Side-chain replacements in a minibinder against a PKD domain containing protein

Target, a PKD domain containing protein from Pseudomonadota (possibly a single domain of it): MFRALGGGLIVNQGRKNVQSKIRRGIYRHYKGKRYEVLDVARHSESEEWLVVYRALYGDYGLWVRPVTLFLEPVATPEGEVPRFALEKAF

Starting minibinder, 89 residues: SEEEENEEEAEDILEIVAIFLNELEAAEQEGDFTHARGHLQYTEHLIRLLKEQMKKISSSSSNYRKLRRYLARLEKYREMYNSYLAQNQ

Folding the sequences together gives this model.
Amino acid sequence: MFRALGGGLIVNQGRKNVQSKIRRGIYRHYKGKRYEVLDVARHSESEEWLVVYRALYGDYGLWVRPVTLFLEPVATPEGEVPRFALEKAF
Amino acid sequence: SEEEENEEEAEDILEIVAIFLNELEAAEQEGDFTHARGHLQYTEHLIRLLKEQMKKISSSSSNYRKLRRYLARLEKYREMYNSYLAQNQ
């Protein structure tokens, strides 16, 4: 049984459906740093979909973030912007 | 067309690899191995990405030749980082 529905993807969607909304490629975070989205993964306990991505700076570390939070817009003084904007799809 | 899309993808990949290679070169020149393991991991990722892209475009394409040259540079850094990590941790 799922526990949450949001404005994004839900736990019962298939991998291909999620991948159509989270393209692999290079994204720019709204604060300016770049990341590469490598794939999506399913959390083994919650069954929530996560974006797997890598920082393109510093230690080039891997990160995960729920798909809904990855897609969530950010409020700035100049208006709403994507938290992660796709720059180059692979 | 599929051919045009593959060439555009190659150009996008070339840009990302060029930026990364500049970072590796700077780190090497400064003797800065703080991020060696992460640099190695991304180098290996880019090697795989370049090889897959080279399968999609003609070997006579100028982009193919650029990918091949960048691949050689990435392989040099992979060897360098593997040697460093084997000796140091």
């Amino acid at each position: 049984m799922f526990r949450a529905l949001g404005g994004g993807l839900i736990v019962n969607q298939g991998r291909k459906n999620v991948q159509s909304k989270i393209r692999r490629g290079i994204y720019r975070h709204y604060k300016g740093k770049r990341y590469e989205v490598l794939d999506v993964a399913r959390h083994s306990e919650s069954e929530e979909w996560l974006v797997v991505y890598r920082a393109l700076y510093g230690d080039y570390g891997l990160w995960v973030r729920p798909v809904t939070l990855f897609l969530e817009p950010v409020a700035t003084p100049e208006g709403e912007v994507p938290r992660f904007a796709l720059e180059k799809a692979f | 067309s599929e051919e045009e899309e593959n060439e555009e993808e190659a150009e996008d990949i070339l840009e990302i690899v060029a930026i990364f290679l500049n970072e590796l070169e700077a780190a090497e020149q400064e003797g800065d191995f703080t991020h060696a393991r992460g640099h190695l991991q991304y180098t290996e990722h880019l090697i795989r990405l370049l090889k897959e892209q080279m399968k999609k475009i003609s070997s006579s394409s100028s982009n193919y030749r650029k990918l091949r040259r960048y691949l050689a540079r990435l392989e040099k850094y992979r060897e360098m980082y593997n040697s460093y990590l084997a000796q140091n941790q």

The site on the target combined strand residues Ile26, Arg34, Glu36, Arg54 and Lys88 with loop residues Arg24, Leu56 through Tyr60, and Phe90. The binder faced it with helix 1, helix 2 and the loop between them. Every structure and binding outcome here was computed, and none came from measurement. A script chose the replacements, and each variant was built on and compared with the template, meaning the best design so far.

The first variant carried H35R. His35, in the binder's loop, had rested against target Gly58 and Asp59. The variant was predicted to bind far less strongly than the template. No reliable pose emerged, so the cause was uncertain. Arginine might seem a natural partner for Asp59, but its long side chain may have fitted this turn less well than a compact ring.

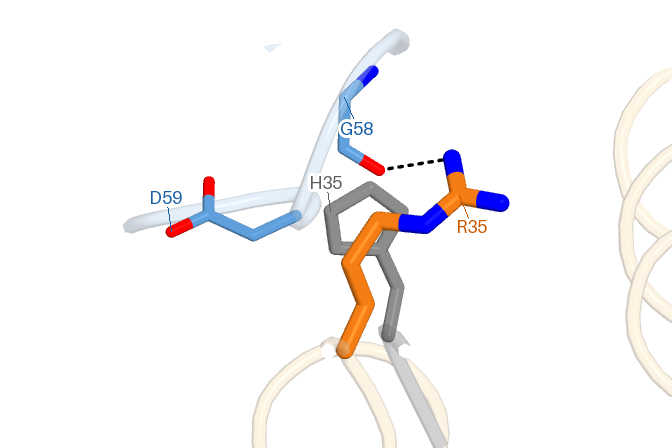
H35R beside target Gly58 and Asp59, with the old side chain in gray, the new one in orange and target residues in blue. In every panel, a dashed line is a polar contact in that particular model; only those that persist from model to model count as bonds in the text.

I19V shortened a residue on binder helix 1 that had only grazed target Arg34. Computationally, this binder bound comparably to the template, which was retained. Val19 made no lasting contact with the target. With so little contact to begin with, the missing methyl group probably mattered little in this pose.

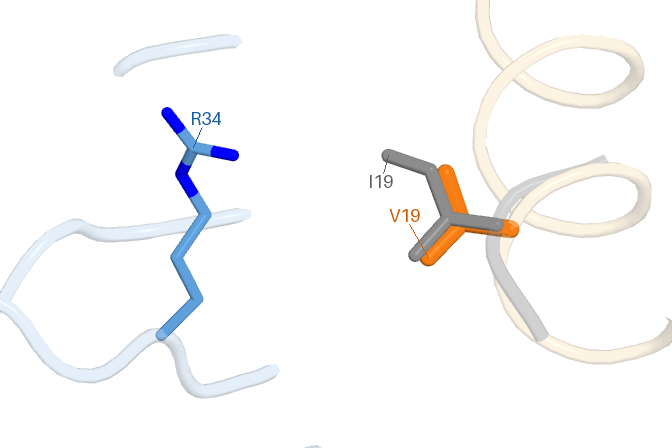
I19V near target Arg34.

Y42V replaced a tyrosine on binder helix 2 that had hydrogen-bonded to target Glu36 and lain against Arg54, Leu56 and Tyr60. The prediction marked this variant as strongly affinity-lowering. The binder could no longer be placed with confidence. Valine has neither the broad ring nor the hydroxyl, and presumably could not reach across the same patch.

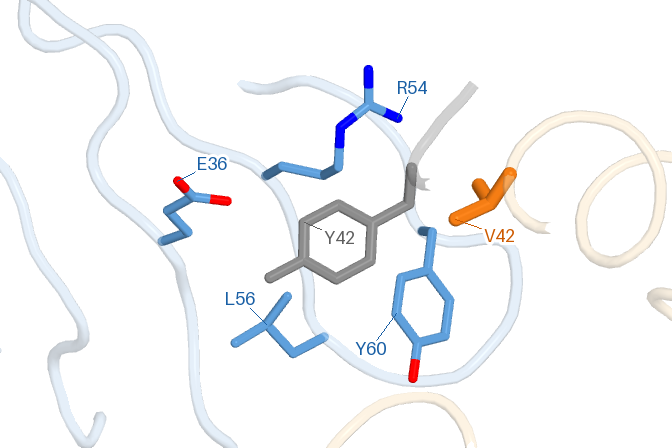
Y42V with target Glu36, Arg54, Leu56 and Tyr60.

G38D added an acidic side chain to binder helix 2, where glycine had just brushed target Asp59 and Tyr60. With this replacement, the target was expected to be held more tightly, and the variant became the template. Asp38 packed against target Asp59 despite their like charges. On helix 1, binder Asp12 moved from target Lys88 to Phe90, which binder Ile13 left, while binder Glu15 gained target Ile26 and binder Ile16 gained target Glu36. The added packing and these adjustments may have outweighed the repulsion, though the contacts gave no clear explanation.

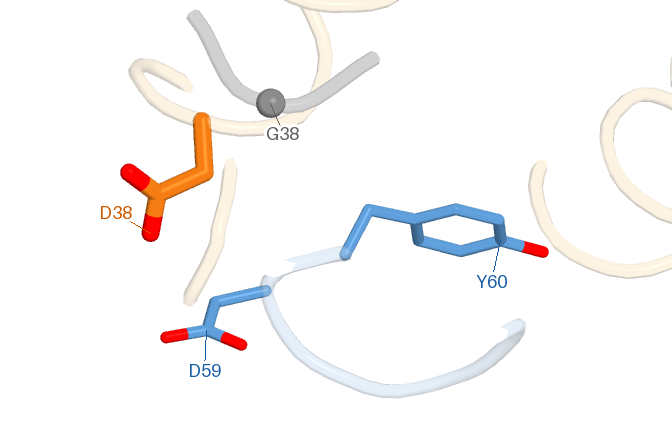
G38D next to target Asp59 and Tyr60.

I16W enlarged a residue on binder helix 1 that had sat among target Ile26, Glu36, Leu56 and Phe90. When binding was assessed in the model, the variant bound about as strongly as the template, and it was not carried forward. The pose shifted, with Trp16 touching target Arg34 instead of Glu36 and keeping the other partners. Binder Glu9 and Asp12 found new contacts near the target's C-terminus, while binder Asp12, Glu15 and Ile19 lost earlier ones. Gains and losses apparently cancelled.

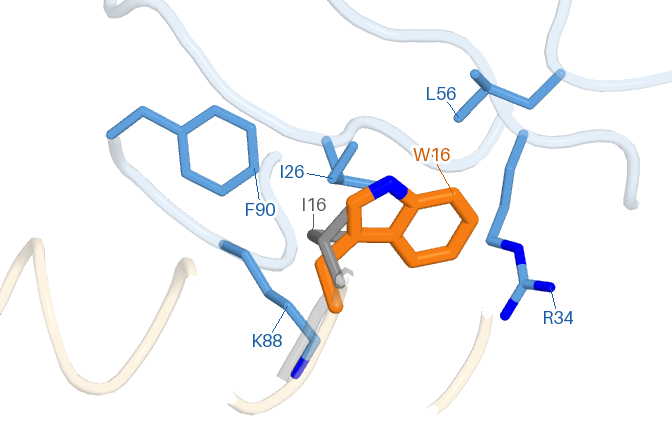
I16W with target Ile26, Arg34, Leu56, Lys88 and Phe90, the old binder superposed on the new pose.

D38I exchanged the binder aspartate lying against target Asp59 for a branched hydrocarbon. In the calculation, this binder bound very unfavorably compared with the template. It had no dependable pose. Removing the like-charge pair was therefore not sufficient, and isoleucine may have been too bulky or too nonpolar beside this loop.

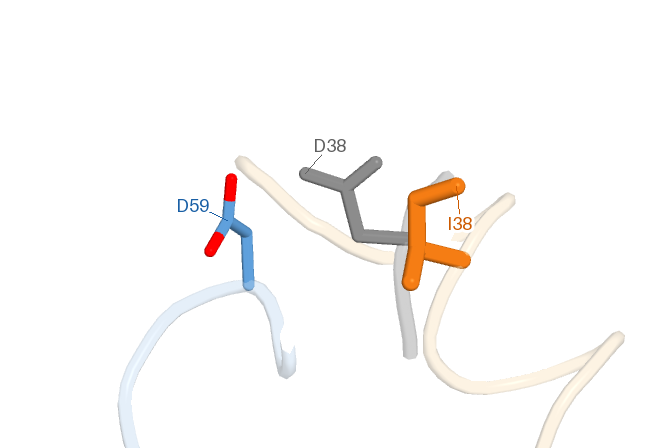
D38I beside target Asp59.

I19A trimmed binder Ile19, which in the current template leaned on target Arg34 and Leu56. The variant was computed to be affinity-lowering. Ala19 only skimmed target Tyr60, and the pose moved. Binder Glu15 switched its salt bridge from target Lys88 to Arg34, and binder Gln41 and Tyr42 gained hydrogen bonds to target Arg54 and Glu36, respectively. These polar gains seemingly did not repay the packing lost at position 19 and elsewhere along helix 1.

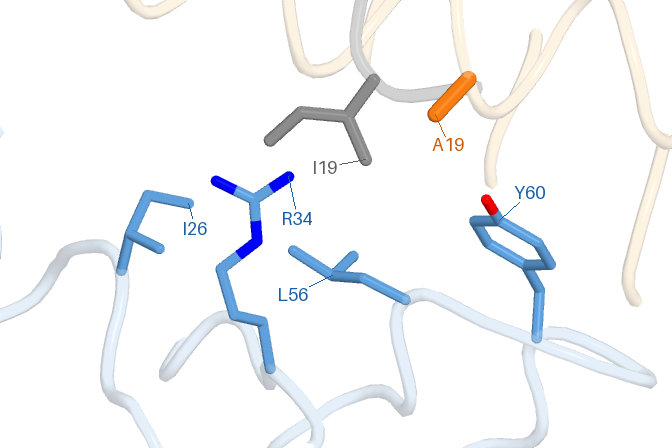
I19A among target Ile26, Arg34, Leu56 and Tyr60.

E15D and Y42K were made together. Binder Glu15 had touched target Ile26 and formed a salt bridge with Lys88, while binder Tyr42 had lain against target Arg54 and Tyr60. Were the pair adopted, the target was predicted to be held far more weakly. No trustworthy pose was obtained. The shorter acid may have fallen short of Lys88, and the lysine both removed a ring and brought positive charge toward Arg54, but the two effects could not be separated.

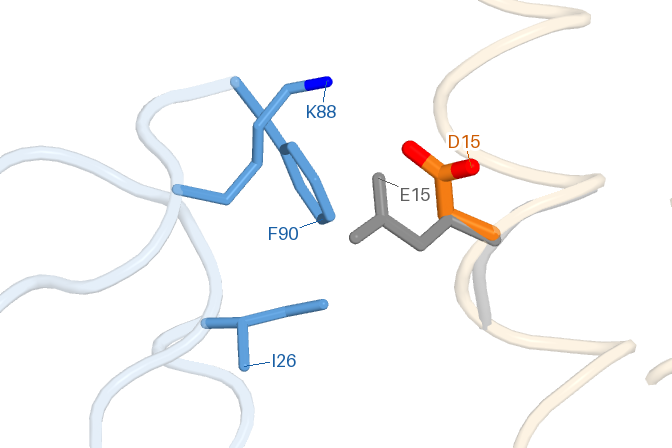
E15D with target Ile26, Lys88 and Phe90, the variant superposed on the earlier design's pose.

D12E lengthened an acid on binder helix 1 that had rested on target Phe90. The variant was modelled as binding more strongly than the template, and took its place. Glu12 kept the Phe90 contact and formed a salt bridge with target Arg24. Binder Glu15 left target Ile26 and Lys88 for Phe90, and binder Ile19 picked up Ile26. The extra methylene probably let the carboxylate reach Arg24, although the rearranged packing may also have contributed.

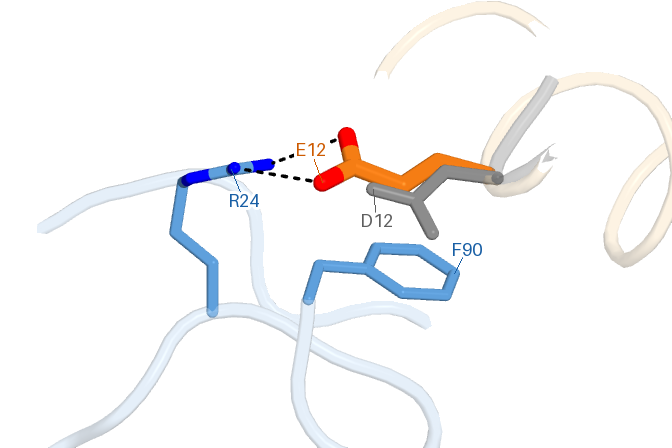
D12E with target Arg24 and Phe90.

N6D and I16V both lay on binder helix 1. Asn6 had made no persistent target contact, whereas Ile16 had touched target Ile26, Glu36, Leu56 and Phe90. Computationally, the binder carrying both bound comparably to the template, and neither was kept. Asp6 stayed off the interface, and Val16 retained only Glu36 and Phe90. Taken with I16W, this suggested that position 16 accepted hydrophobic side chains of quite different sizes.

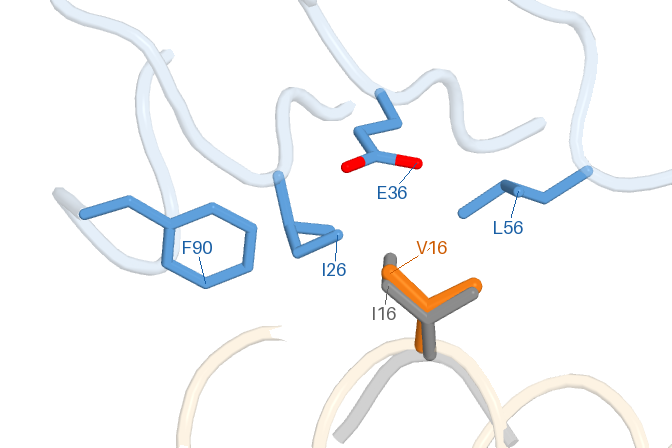
I16V among target Ile26, Glu36, Leu56 and Phe90.

E12N put a shorter, neutral amide in place of the binder glutamate that had paired with target Arg24 and touched Phe90. The prediction classed it as affinity-enhancing, and it became the template, still carrying Asp38. Asn12 stayed on Phe90, while binder Glu9 took over the salt bridge to Arg24. Binder Glu23 gained target Tyr60, although binder Glu15 lost Phe90 and binder Ile19 lost target Ile26. Position 12 apparently needed no charge when an acid one helical turn away could serve Arg24.

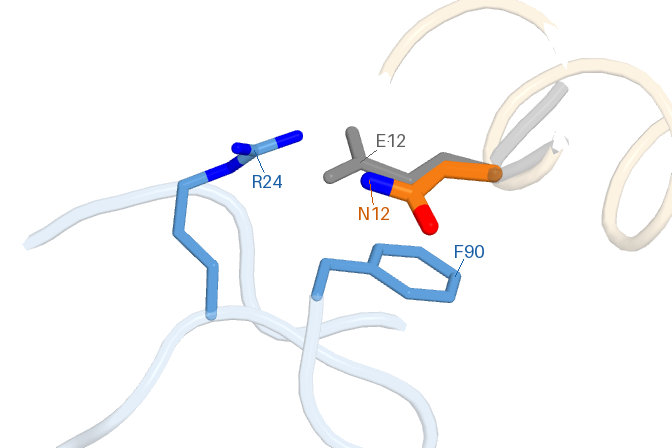
E12N beside target Arg24 and Phe90.

N12Q added a methylene to the binder amide resting on target Phe90. With glutamine there, the target was expected to be held more weakly. Gln12 still touched Phe90, but the salt bridge from binder Glu9 to target Arg24 disappeared. The longer amide may have disturbed that pair without offering a charge of its own, as glutamate had.

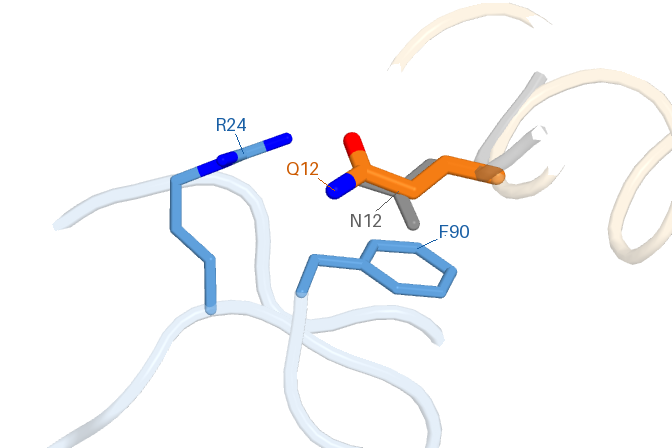
N12Q near target Arg24 and Phe90.

N12W and Y42W placed a tryptophan on each of the binder's interface helices. Asn12 had contacted target Phe90, and Tyr42 had contacted target Arg54 and Tyr60. The variant's predicted binding was far weaker than the template's. Both tryptophans kept those partners, yet binder Glu9, Glu23 and His35 lost their contacts with target Arg24, Tyr60 and Asp59, respectively. Extra bulk at either position, or at both, may have unsettled the surrounding interface.

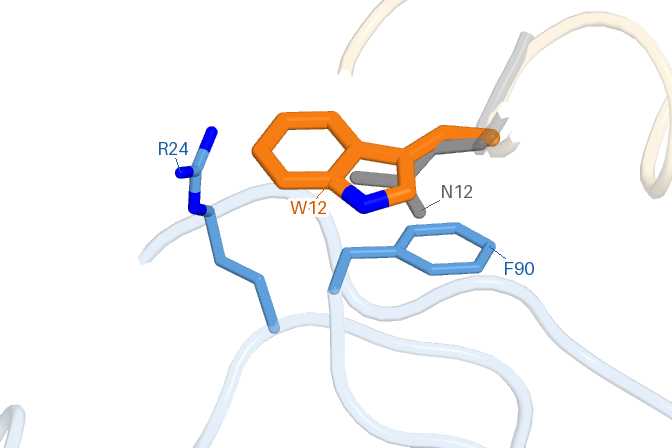
N12W with target Arg24 and Phe90.

N12V came with H45E. Binder Asn12 had lain on target Phe90, and His45, on binder helix 2, had no stable partner in this template. In the model, this binder bound much less favorably than the template. Val12 remained on Phe90, and Glu45 formed a salt bridge with target Arg54. These contacts did not explain the drop, and neither replacement was tested alone.

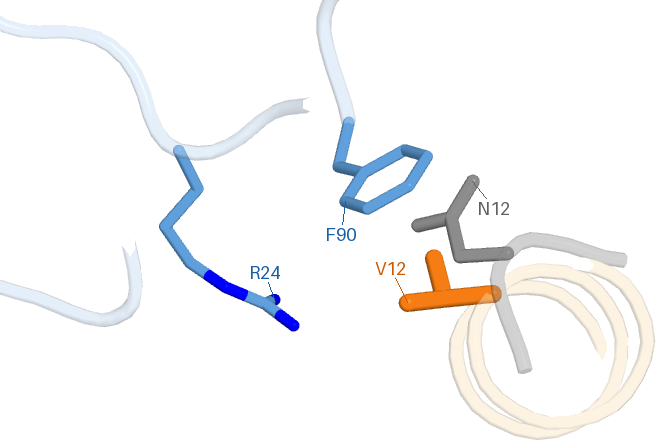
N12V next to target Arg24 and Phe90.

I19V was tried again, now on a template whose Ile19 packed against target Arg34 and Leu56. The variant was computed to be sharply affinity-lowering. Val19 made only glancing contact with target Arg34 and Tyr60, and none with Leu56. The same replacement had been neutral in the starting design, where Ile19 hardly reached the target. Its full length probably began to matter once it joined the interface, which also fitted the I19A result.

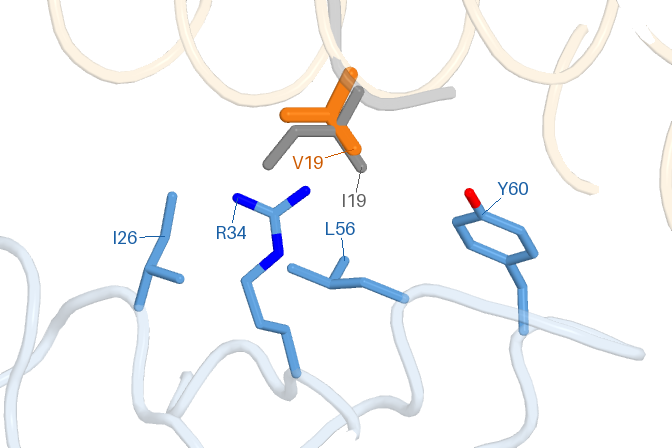
I19V with target Ile26, Arg34, Leu56 and Tyr60.

E9K was combined with N12Q on binder helix 1. Glu9 had been paired with target Arg24, and Asn12 had touched target Phe90. Were both adopted, the modelled hold on the target would be weaker. Lys9 found no steady partner, as might be expected of a positive charge near arginine, and Gln12 stayed on Phe90. N12Q alone had already broken the salt bridge and given a similar outcome, so no separate cost could be assigned to the charge reversal.

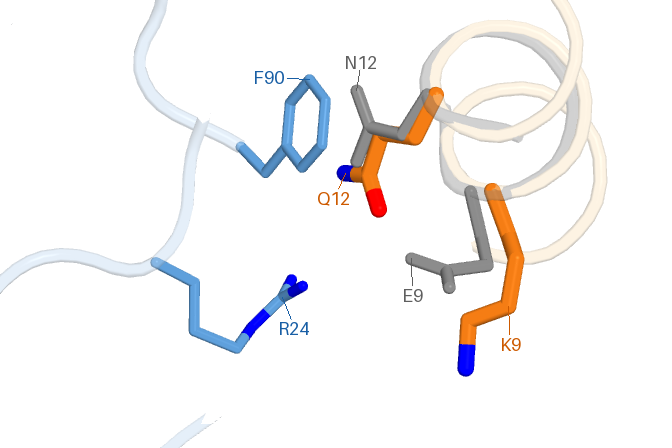
N12Q and E9K with target Arg24 and Phe90.

N12L swapped the binder amide on target Phe90 for a hydrophobic side chain of similar shape. Assessed computationally, the variant bound far less strongly than the template. Leu12 spread over target Gly25, Ile26 and Phe90, but binder Ile16 lost target Leu56 and Phe90, and binder Glu23 lost target Tyr60. Leucine seemed to gain its own packing at the expense of the fit farther along the helix.

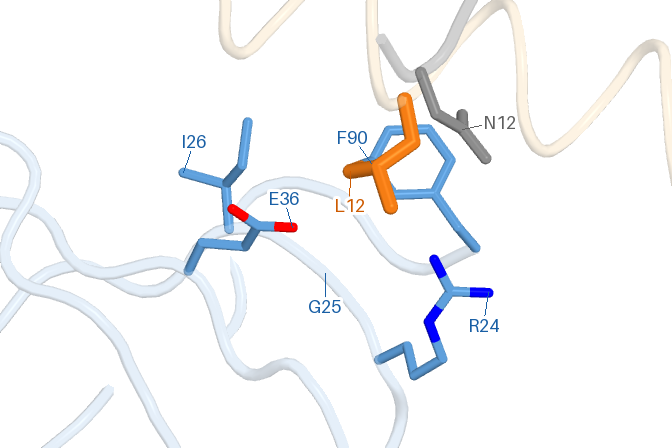
N12L among target Arg24, Gly25, Ile26, Glu36 and Phe90.

E23H and L67M were introduced together. Glu23, on binder helix 1, had lain against target Tyr60, and Leu67, on binder helix 3, had no regular contact with the target. Computationally, this binder bound favorably compared with the template, and both replacements were carried forward. His23 packed against target Tyr57 and Tyr60 and hydrogen-bonded to the backbone of Gly58, while Met67 stayed off the interface. An imidazole offers both a flat face for aromatic neighbours and a polar edge for backbone groups, which could explain the gain, but no variant separated its effect from that of Met67.

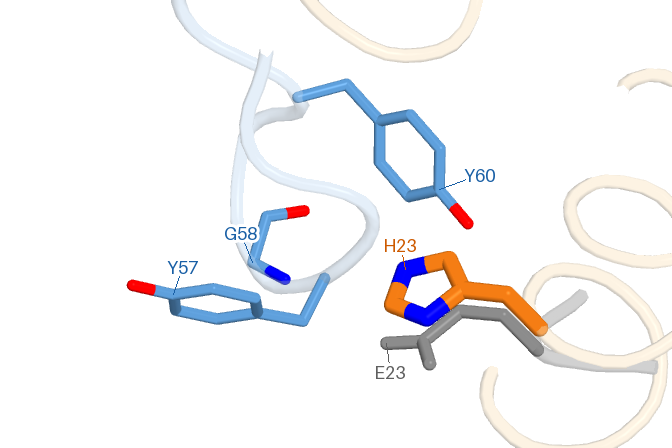
E23H with target Tyr57, Gly58 and Tyr60.

E15A cut back a glutamate on binder helix 1 that in this template rested on target Ile26. The variant was predicted to be affinity-lowering, and the template stood. Ala15 touched target Lys88 instead. The glutamate's methylene groups had probably given Ile26 some cover that a single methyl could not.

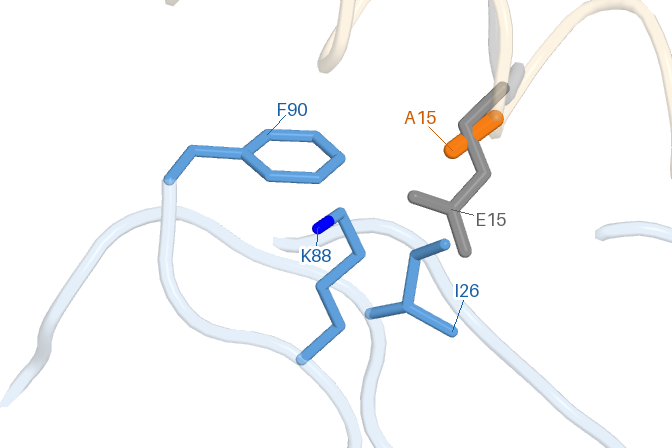
E15A near target Ile26, Lys88 and Phe90.

The best design overall was the one that added E23H and L67M. It differed from the start by D12N (reached through glutamate), E23H, G38D and L67M. It was predicted to bind far better than the starting design, and its interface was modelled with confidence.

Final minibinder: SEEEENEEEAENILEIVAIFLNHLEAAEQEGDFTHARDHLQYTEHLIRLLKEQMKKISSSSSNYRKMRRYLARLEKYREMYNSYLAQNQ

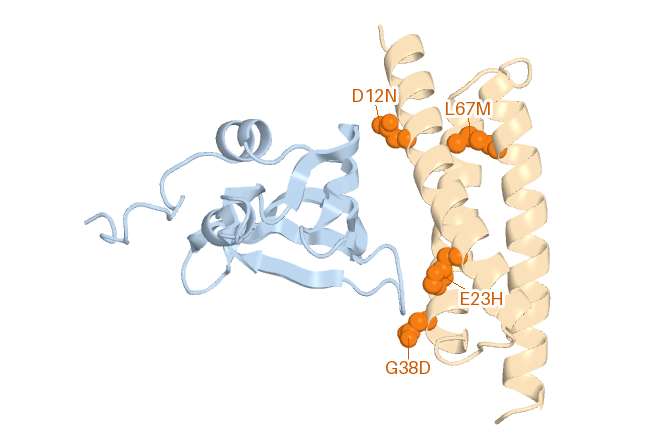
The whole final complex, with the target in pale blue, the binder in pale orange and the side chains that differ from the start as orange spheres.

Around the target's Leu56 to Tyr60 loop, the predictions favored a binder rich in ring side chains. Binder Tyr42 lay on target Arg54 and Tyr60, binder Phe20 also met Tyr60, and binder His35 covered target Gly58 and Asp59. Binder His23 and His39 hydrogen-bonded to the Gly58 backbone, with His23 also touching target Tyr57 and Tyr60. Of these binder residues, Phe20 and His39 were never varied, and His23 arrived only alongside Met67. At binder position 38, aspartate was preferred to glycine and isoleucine, despite the nearby negative charge of target Asp59.

Along the rest of binder helix 1, the predictions favored an acid at position 9 facing target Arg24, a small polar asparagine at 12 on target Phe90, glutamate at 15 over target Ile26, and a full isoleucine at 19 against target Arg34 and Leu56. Position 16 was more forgiving among the hydrophobic residues tried. The predictions argued against arginine at 35, isoleucine at 38, glutamine or leucine at 12, alanine at 15, and shortening Ile19 once it was engaged. Every variant that replaced Tyr42, alone or with a second change, also fared far worse in the calculations. A new salt bridge or wider local packing did not by itself bring better predicted binding, so the favored side chains were those that also suited the rest of the interface.